An arginine on a loop marks one end of this site on a thioesterase from Ralstonia solanacearum. From there the site runs along a strand with exposed backbone and across a neighbouring helix.

Target sequence: MSQPEHPAETVSLPAGKQPAVRVMPMPADANVHGDVFGGWIMAQVDIAGSIPAVVRANGRVATVAVNSFVFKQPVYVGDLVSFYASVAKTGRTSITVDVEVYAQRMGSNGRHETVKVTEATLTYVATDESRKPRMLPPL

Starting binder, 63 residues: MRKDEFIEIFESHLKSFLKFAKEFLETSNPSEGDIQLVLKFFKETLKNFLNYAKDELEEEEEQ

This is the structural model for those sequences.
Amino acid sequence: MSQPEHPAETVSLPAGKQPAVRVMPMPADANVHGDVFGGWIMAQVDIAGSIPAVVRANGRVATVAVNSFVFKQPVYVGDLVSFYASVAKTGRTSITVDVEVYAQRMGSNGRHETVKVTEATLTYVATDESRKPRMLPPL
Amino acid sequence: MRKDEFIEIFESHLKSFLKFAKEFLETSNPSEGDIQLVLKFFKETLKNFLNYAKDELEEEEEQ
């Protein structure tokens, strides 16, 4: 019994959420076959995660750890890539952020499809102008 | 920060770096620029982590 032509797990973008970053990779961000470099994706994940971290900290943050980073699907030139970031937990000076990454592309059936391409968790620390850790403001 | 929380975060970071590096090297022929980007990111993150850990240890000693 043959499978339908749905090789990737097709999902929907997170309902009711705005992405922190939405971008289309350029050819310079990929190899000659159009596969986007993992370093580029990592850099975008860090930028995306810092956005809610900066909001929570009401100021500067610095990345202190990559708690997890999972590549699920390749990213290609021509994908519309959306990065969703949300604060998972906080400490005295720290902000732990979950990042989920989705790519929208033209599927083999000629319809748009959305796939989850990356999941990550990063920890940021609020810093002052001297780059020393700073207490998070109260909620 | 409790000592075990610090070790857990540090261990998770190192494990994530190793997993990332393996996945990265298993893709065909990463560019020199992409390699330098990844290395710079992990070097800066480790520096930041050490500053964070130092601050947490000093704060606990003052309490």
């Amino acid at each position: 019994m043959s499978q339908p032509e749905h090789p990737a797990e097709t999902v929907s973008l997170p309902a009711g959420k705005q992405p922190a970053v939405r971008v289309m990779p350029m050819p310079a961000d990929a190899n000659v076959h159009g596969d986007v470099f993992g370093g580029w994706i990592m850099a975008q994940v860090d930028i995306a995660g810092s956005i809610p971290a900066v909001v929570r900290a009401n100021g500067r943050v610095a990345t202190v750890a990559v708690n997890s980073f999972v590549f699920k699907q390749p990213v290609y030139v021509g994908d519309l890539v959306s990065f969703y970031a949300s604060v998972a937990k906080t400490g005295r000076t720290s902000i732990t952020v979950d990042v989920e990454v989705y790519a929208q592309r033209m599927g083999s059936n000629g319809r748009h499809e959305t796939v989850k391409v990356t999941e990550a968790t990063l920890t940021y620390v609020a810093t002052d102008e001297s780059r020393k850790p700073r207490m998070l403001p109260p909620l | 920060m409790r000592k075990d929380e610090f070790i857990e975060i540090f261990e998770s970071h190192l494990k994530s770096f190793l997993k990332f590096a393996k996945e990265f090297l298993e893709t065909s022929n990463p560019s020199e620029g992409d390699i330098q980007l990844v290395l710079k990111f992990f070097k800066e993150t480790l520096k930041n982590f050490l500053n964070y850990a130092k601050d947490e240890l000093e704060e606990e000693e003052e309490q």

Every structure and effect described here comes from computation, not measurement. The binder has two helices. Helix 1 follows the target strand from A65 to F71, while helix 2 stretches from target F37, past M42 and V64, to the arginine, R92. All changes are in the binder, and each mutant is built on the running best, initially the starting design.

After H13->L, the predicted affinity for the target is far lower. H13, on helix 1, rests against target A65 and hydrogen-bonds to the backbone of V66, whereas the mutant cannot be placed reliably. Leucine has no polar side-chain atom, which suggests that this strand needs a hydrogen-bonding partner here.

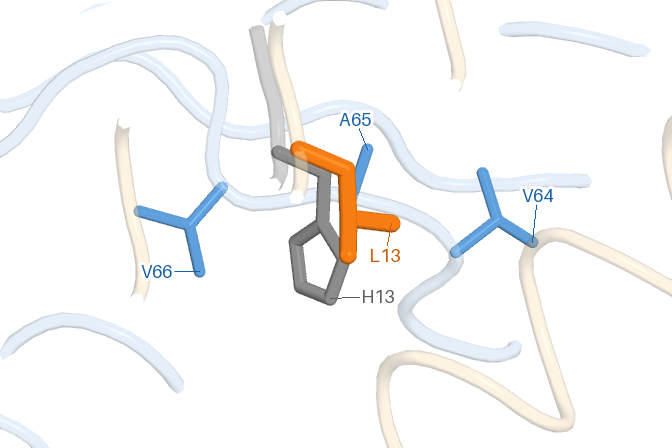
H13->L laid onto the earlier pose, with the old side chain gray, the new one orange and target V64, A65 and V66 blue. These views use one predicted model apiece and draw its polar contacts as dashes; only those that persist from model to model count as bonds in the text.

Versus the running best, N48->I is predicted to bind worse. N48, on helix 2, touches target A62 and V64 and hydrogen-bonds to the T63 backbone. With isoleucine the binding position becomes uncertain, probably because hydrophobic bulk cannot replace the amide's bond.

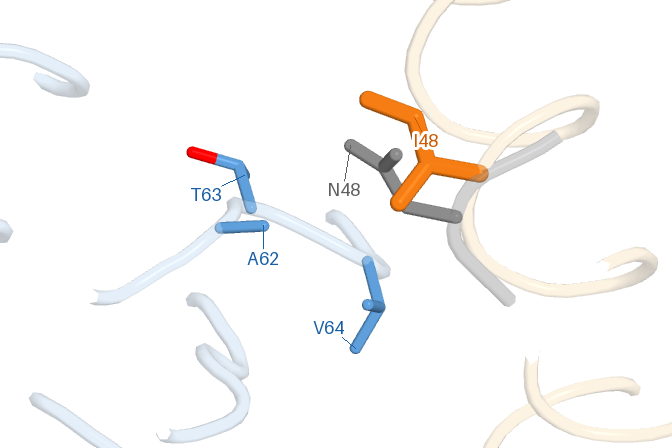
N48->I beside target A62, T63 and V64.

After S16->D, the binder is expected to show a large loss in affinity. The small hydroxyl of S16, on helix 1, bonds to the target's V66 backbone. No dependable pose emerges with aspartate, whose charge may be costly to bury near backbone carbonyls.

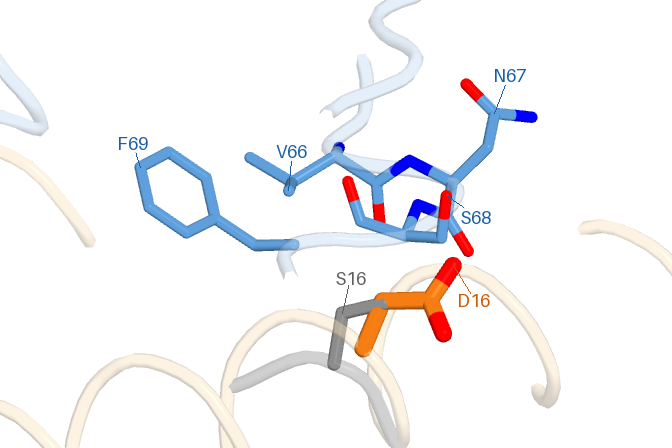
S16->D laid onto the earlier pose, with target V66, N67, S68 and F69.

Applied to the running best, I9->D + D34->M + L37->M + E59->R is computed to be binding-neutral, and is not kept. Position 9 loses a marginal touch on target A65. The methionine at 34 replaces backbone hydrogen bonds to target G39 and W40 with packing, and the one at 37 keeps leucine's partners. R59 puts a like charge beside target R92 where there was a salt bridge. These effects may be small or may cancel.

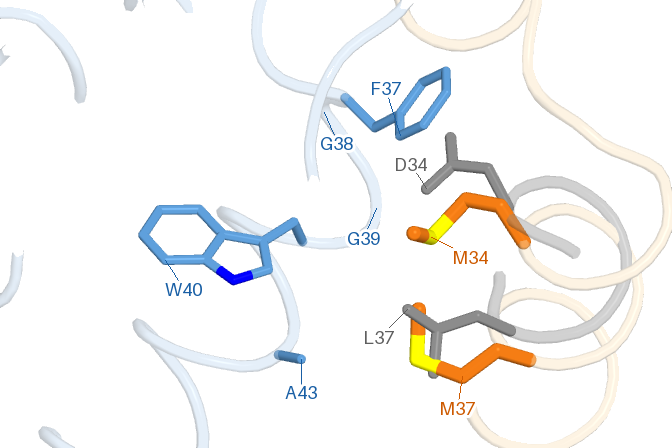
D34->M + L37->M near target F37, G39, W40 and A43.

The F20->V + D34->Y + L37->E + D55->K mutant loses predicted affinity. The shorter V20 no longer reaches target F71, Y34 lacks aspartate's backbone bonds, E37 lets go of target G39 and A43, and K55 gives up a salt bridge to target R92. Any of these losses could contribute.

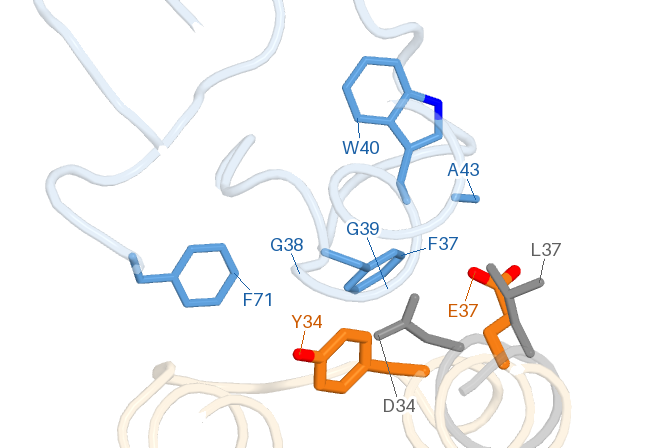
D34->Y + L37->E near target F37, G39, W40 and A43.

The I9->L mutant is predicted to bind far more strongly, and becomes the running best. Isoleucine, early in helix 1, only grazes target A65, while leucine settles against it. Binder T45 meanwhile loses contact with target V64 and A65. Leucine branches farther from the backbone and generally suits helices better, which may improve the fit, though the contacts alone hardly explain so large a gain.

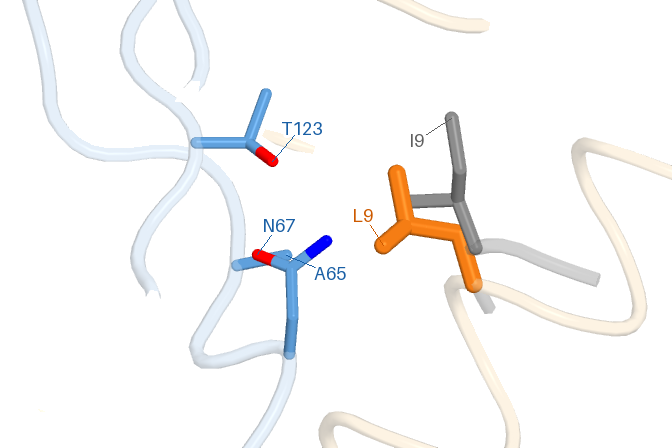
I9->L beside target A65, N67 and T123.

After L9->I + S12->Y + E23->Q + Y52->I, the modelled affinity is far lower. The original residues meet target A65, N67, F71 and, for Y52, the patch of V64, S94 and V125. The mutant has no trustworthy pose to compare. Undoing the leucine is a likely cause, but the other changes may add to it.

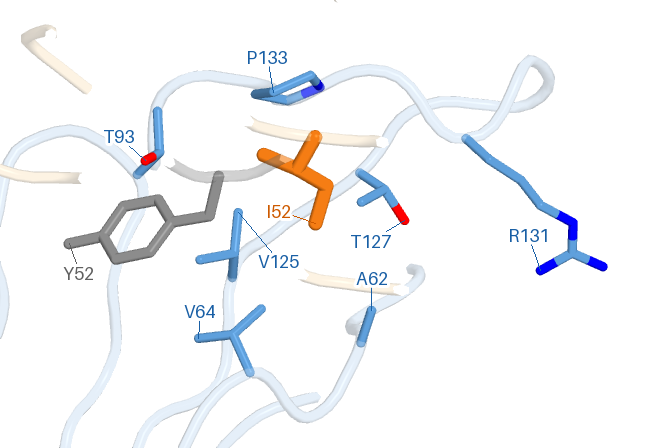
Y52->I among target V64, T93, V125 and P133.

Versus the running best, T45->K binds far worse in the prediction. T45, midway along helix 2, lies against target T63. Lysine keeps that contact and adds a salt bridge to target D46, but binder S31, L37 and F41 lose their respective contacts with target F37, A43 and T63. Despite some new contacts elsewhere, the long charged chain may unseat helix 2.

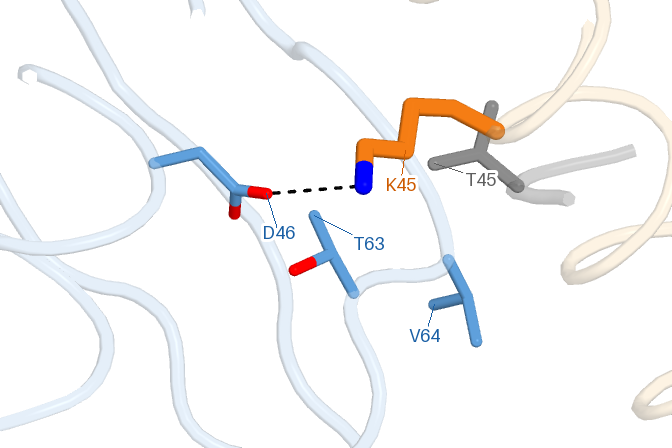
T45->K beside target D46, T63 and V64.

After S16->T + S31->T + D34->A + F41->Y, the binder is expected to lose affinity. T16 drops the hydrogen bond to target V66, T31 in the binder's loop only brushes target F37, and A34 loses both that ring and the bond to target G39. Y41 gains a hydrogen bond to target D46. The missing backbone bonds are a plausible cause, though not an isolated one.

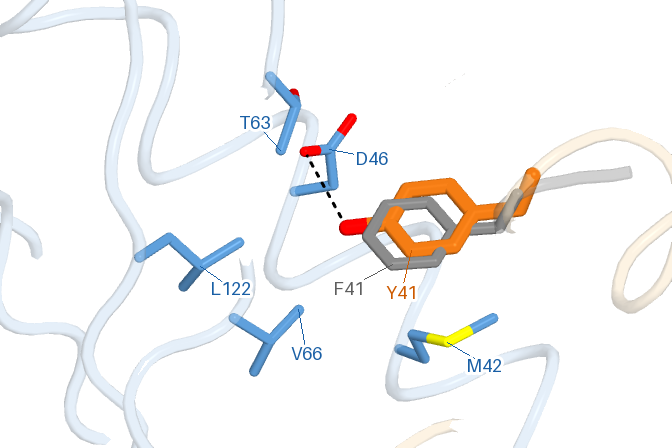
F41->Y among target M42, D46, T63 and V66.

Applied to the running best, L37->F is predicted to be binding-neutral, so leucine stays. The ring retains target G39 and A43 and also reaches M42, but binder V38 loses its own contact with that methionine. One hydrophobic contact seems simply to replace another.

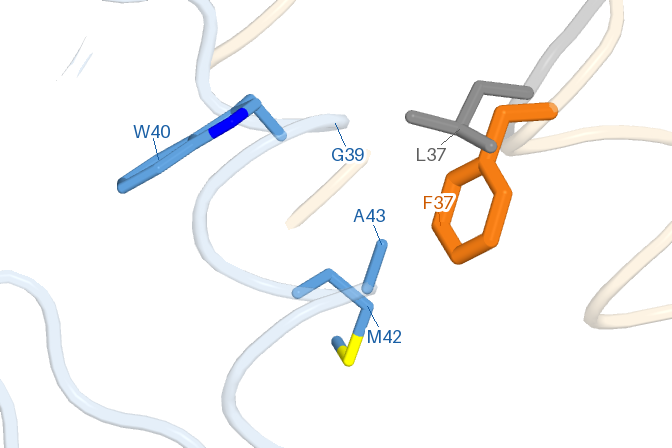
L37->F against target G39, W40, M42 and A43.

The Y52->W mutant keeps about the same computed affinity and is not carried forward. Tyrosine, late in helix 2, covers target V64, S94 and V125 and hydrogen-bonds to S94. Tryptophan extends to target T123 and P133 and bonds to T93 instead, while binder N48 loses target A62. The patch appears to accept either aromatic ring.

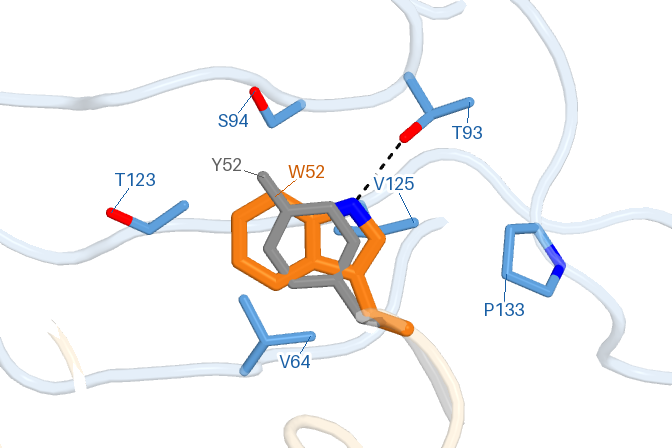
Y52->W with target V64, T93, S94, T123, V125 and P133.

The L9->K + S12->E + D34->F + E56->W mutant is expected to bind far less strongly. The replaced residues supply packing on target A65 and N67, a backbone bond to target G39 and a salt bridge to target R92. The mutant finds no convincing placement. A charge at the sensitive position 9 is one suspect among several.

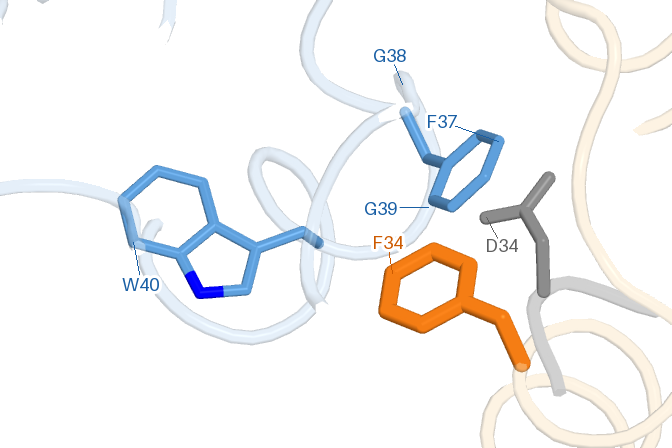
D34->F beside target F37, G38, G39 and W40.

After F41->Y alone, the predicted affinity is about the same, and phenylalanine stays. The ring still lies on target M42, D46 and V66, trading its T63 contact for a hydrogen bond to D46. This suggests that the earlier loss in a mutant containing Y41 involves the changes at 16, 31 or 34.

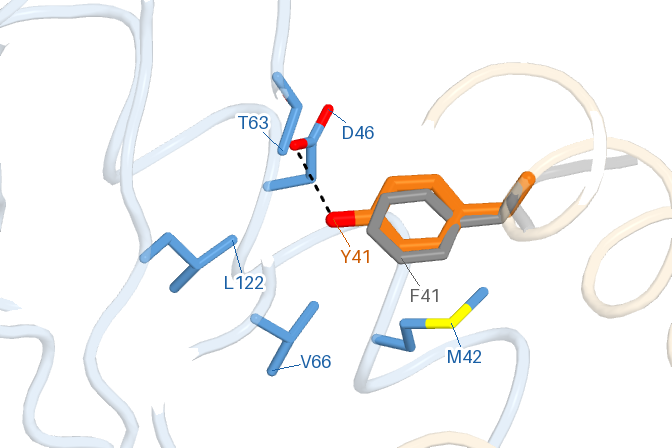
F41->Y with target M42, D46, T63 and V66.

Versus the running best, E23->H is modelled to bind better, and it is carried forward with L9. Both side chains, late in helix 1, touch target F71, and the mutant adds a backbone hydrogen bond between binder S28 and target N31. A histidine ring may be a better neighbour for phenylalanine than a carboxylate is.

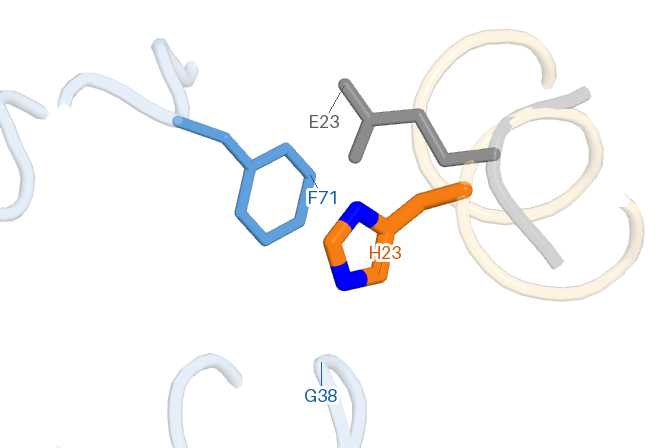
E23->H near target G38 and F71.

After F41->V + F42->K + Y52->M + E59->N, the binder shows a large predicted loss in affinity. In the running best, F41 spans target M42, D46, T63 and V66, F42 skims the same patch, Y52 covers target V64, and E59 pairs with target R92. The mutant's position is unresolved. Removing three aromatic rings probably strips helix 2 of much of its packing surface.

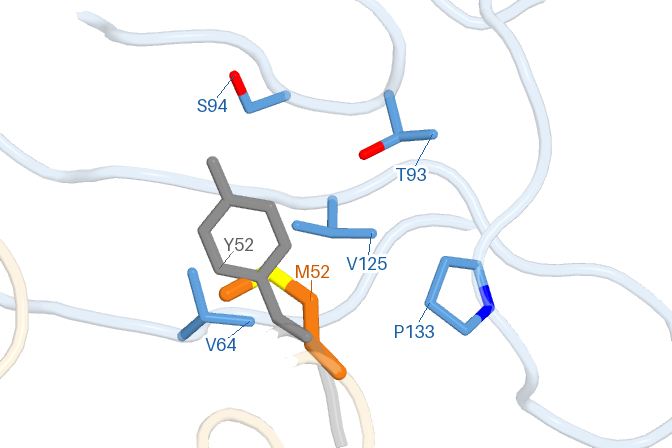
Y52->M among target V64, S94, V125 and P133.

Applied to the running best, L18->K + K19->F + N29->D + Y52->W is predicted to favor binding, and all four changes are kept. On helix 1, F19 exchanges lysine's hydrogen bond to the target F69 backbone for packing across F69, V70 and F71. W52 again reaches target P133 and bonds to T93, while K18 and D29 make no lasting target contact. Since W52 alone was neutral earlier, F19 on this hydrophobic stretch is a plausible contributor, but no mutant isolates it.

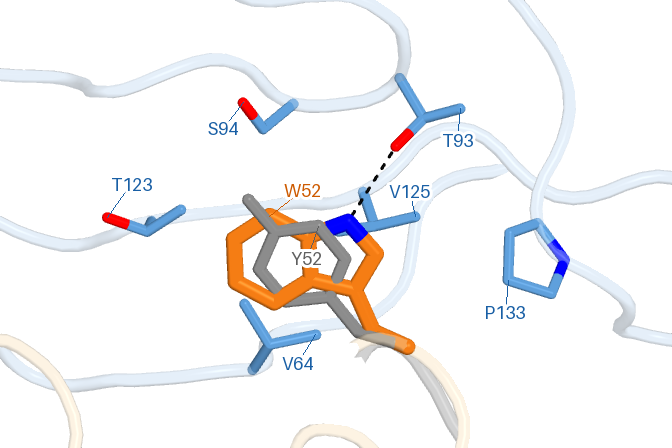
Y52->W beside target V64, T93, S94, V125 and P133.

The T45->K mutant of this new running best loses much of its predicted affinity. Lysine again keeps target T63 and pairs with D46, but binder F19 leaves target F71, D34 loses its bond to target G38, and V38 leaves target M42. In both backgrounds, the salt bridge seems to come at the expense of the surrounding fit.

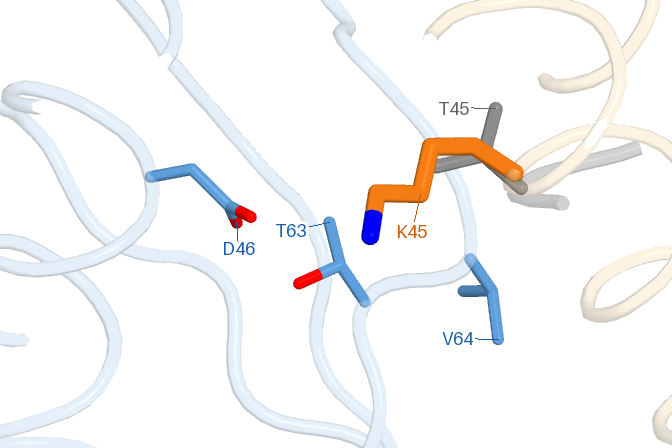
T45->K with target D46, T63 and V64.

The S16->T + F19->D + L37->F + K43->N mutant is expected to bind less strongly. D19 abandons the phenylalanine's contacts with target F69, V70 and F71. T16 this time keeps its bond to target V66 and adds one to N67, the ring at 37 gains packing, and position 43 stays off the interface. Losing F19 is a reasonable explanation, although binder D34, V38 and F41 also shed contacts.

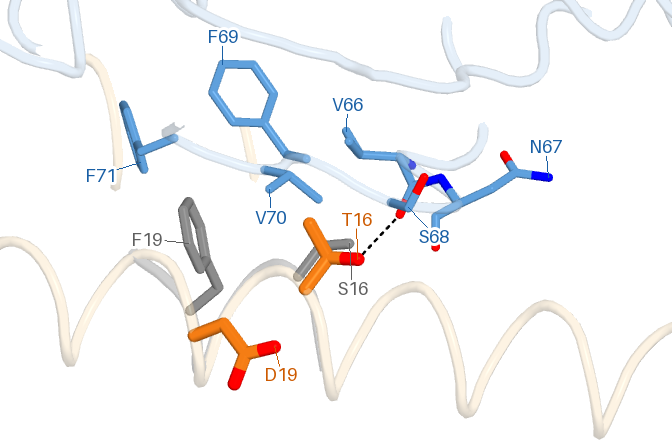
S16->T + F19->D along target V66 to F71.

After S12->K, the computed affinity is essentially unchanged, and serine stays. Either residue on helix 1 leans on target N67, so the extra length and charge apparently find nothing useful to do.

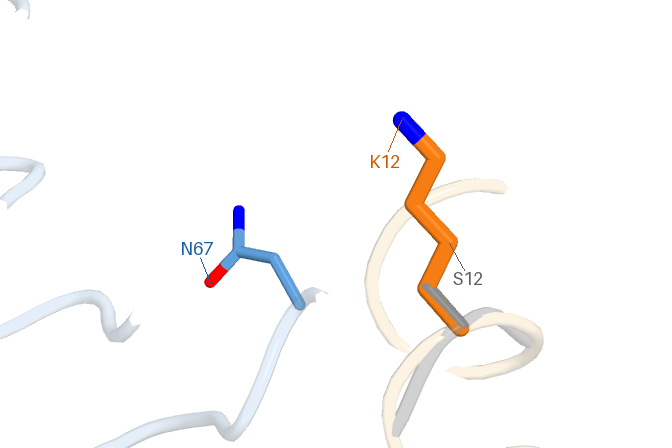
S12->K beside target N67.

The best design overall carries I9->L + L18->K + K19->F + E23->H + N29->D + Y52->W. It is predicted to bind far better than the start, and its interface is modelled with confidence.

Final sequence: MRKDEFIELFESHLKSFKFFAKHFLETSDPSEGDIQLVLKFFKETLKNFLNWAKDELEEEEEQ

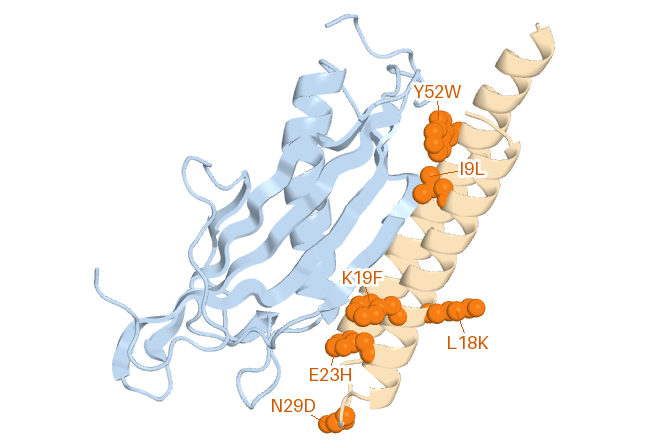
The final complex, with the target pale blue, the binder pale orange and the side chains that differ from the start as orange spheres.

The predictions favor a binder that meets the target's exposed strand backbone with polar side chains: H13 and S16 at target V66, and N48 at target T63. Hydrophobic packing surrounds these bonds. Leucine at 9, against target A65, gives the clearest single gain, and histidine at 23 improves on glutamate beside target F71. Aromatic rings at 19 and 20 cover the target's F69 to F71 stretch, though their support comes only from combined changes. Phenylalanine or tyrosine serves at 41, over target M42, and tyrosine or tryptophan at 52, over target V64.

At the ends of helix 2, D34 bonds to the backbone of target G38 and G39, and D55 and E56 pair with target R92, but none is tested alone. Positions 12 and 37 have some latitude, accepting lysine and phenylalanine respectively. The predictions argue against aliphatic replacements at 13 and 48, aspartate at 16, isoleucine at 9, and stripping the rings from helix 2. They also favor compact threonine over lysine at 45, even with target D46 in reach of a salt bridge.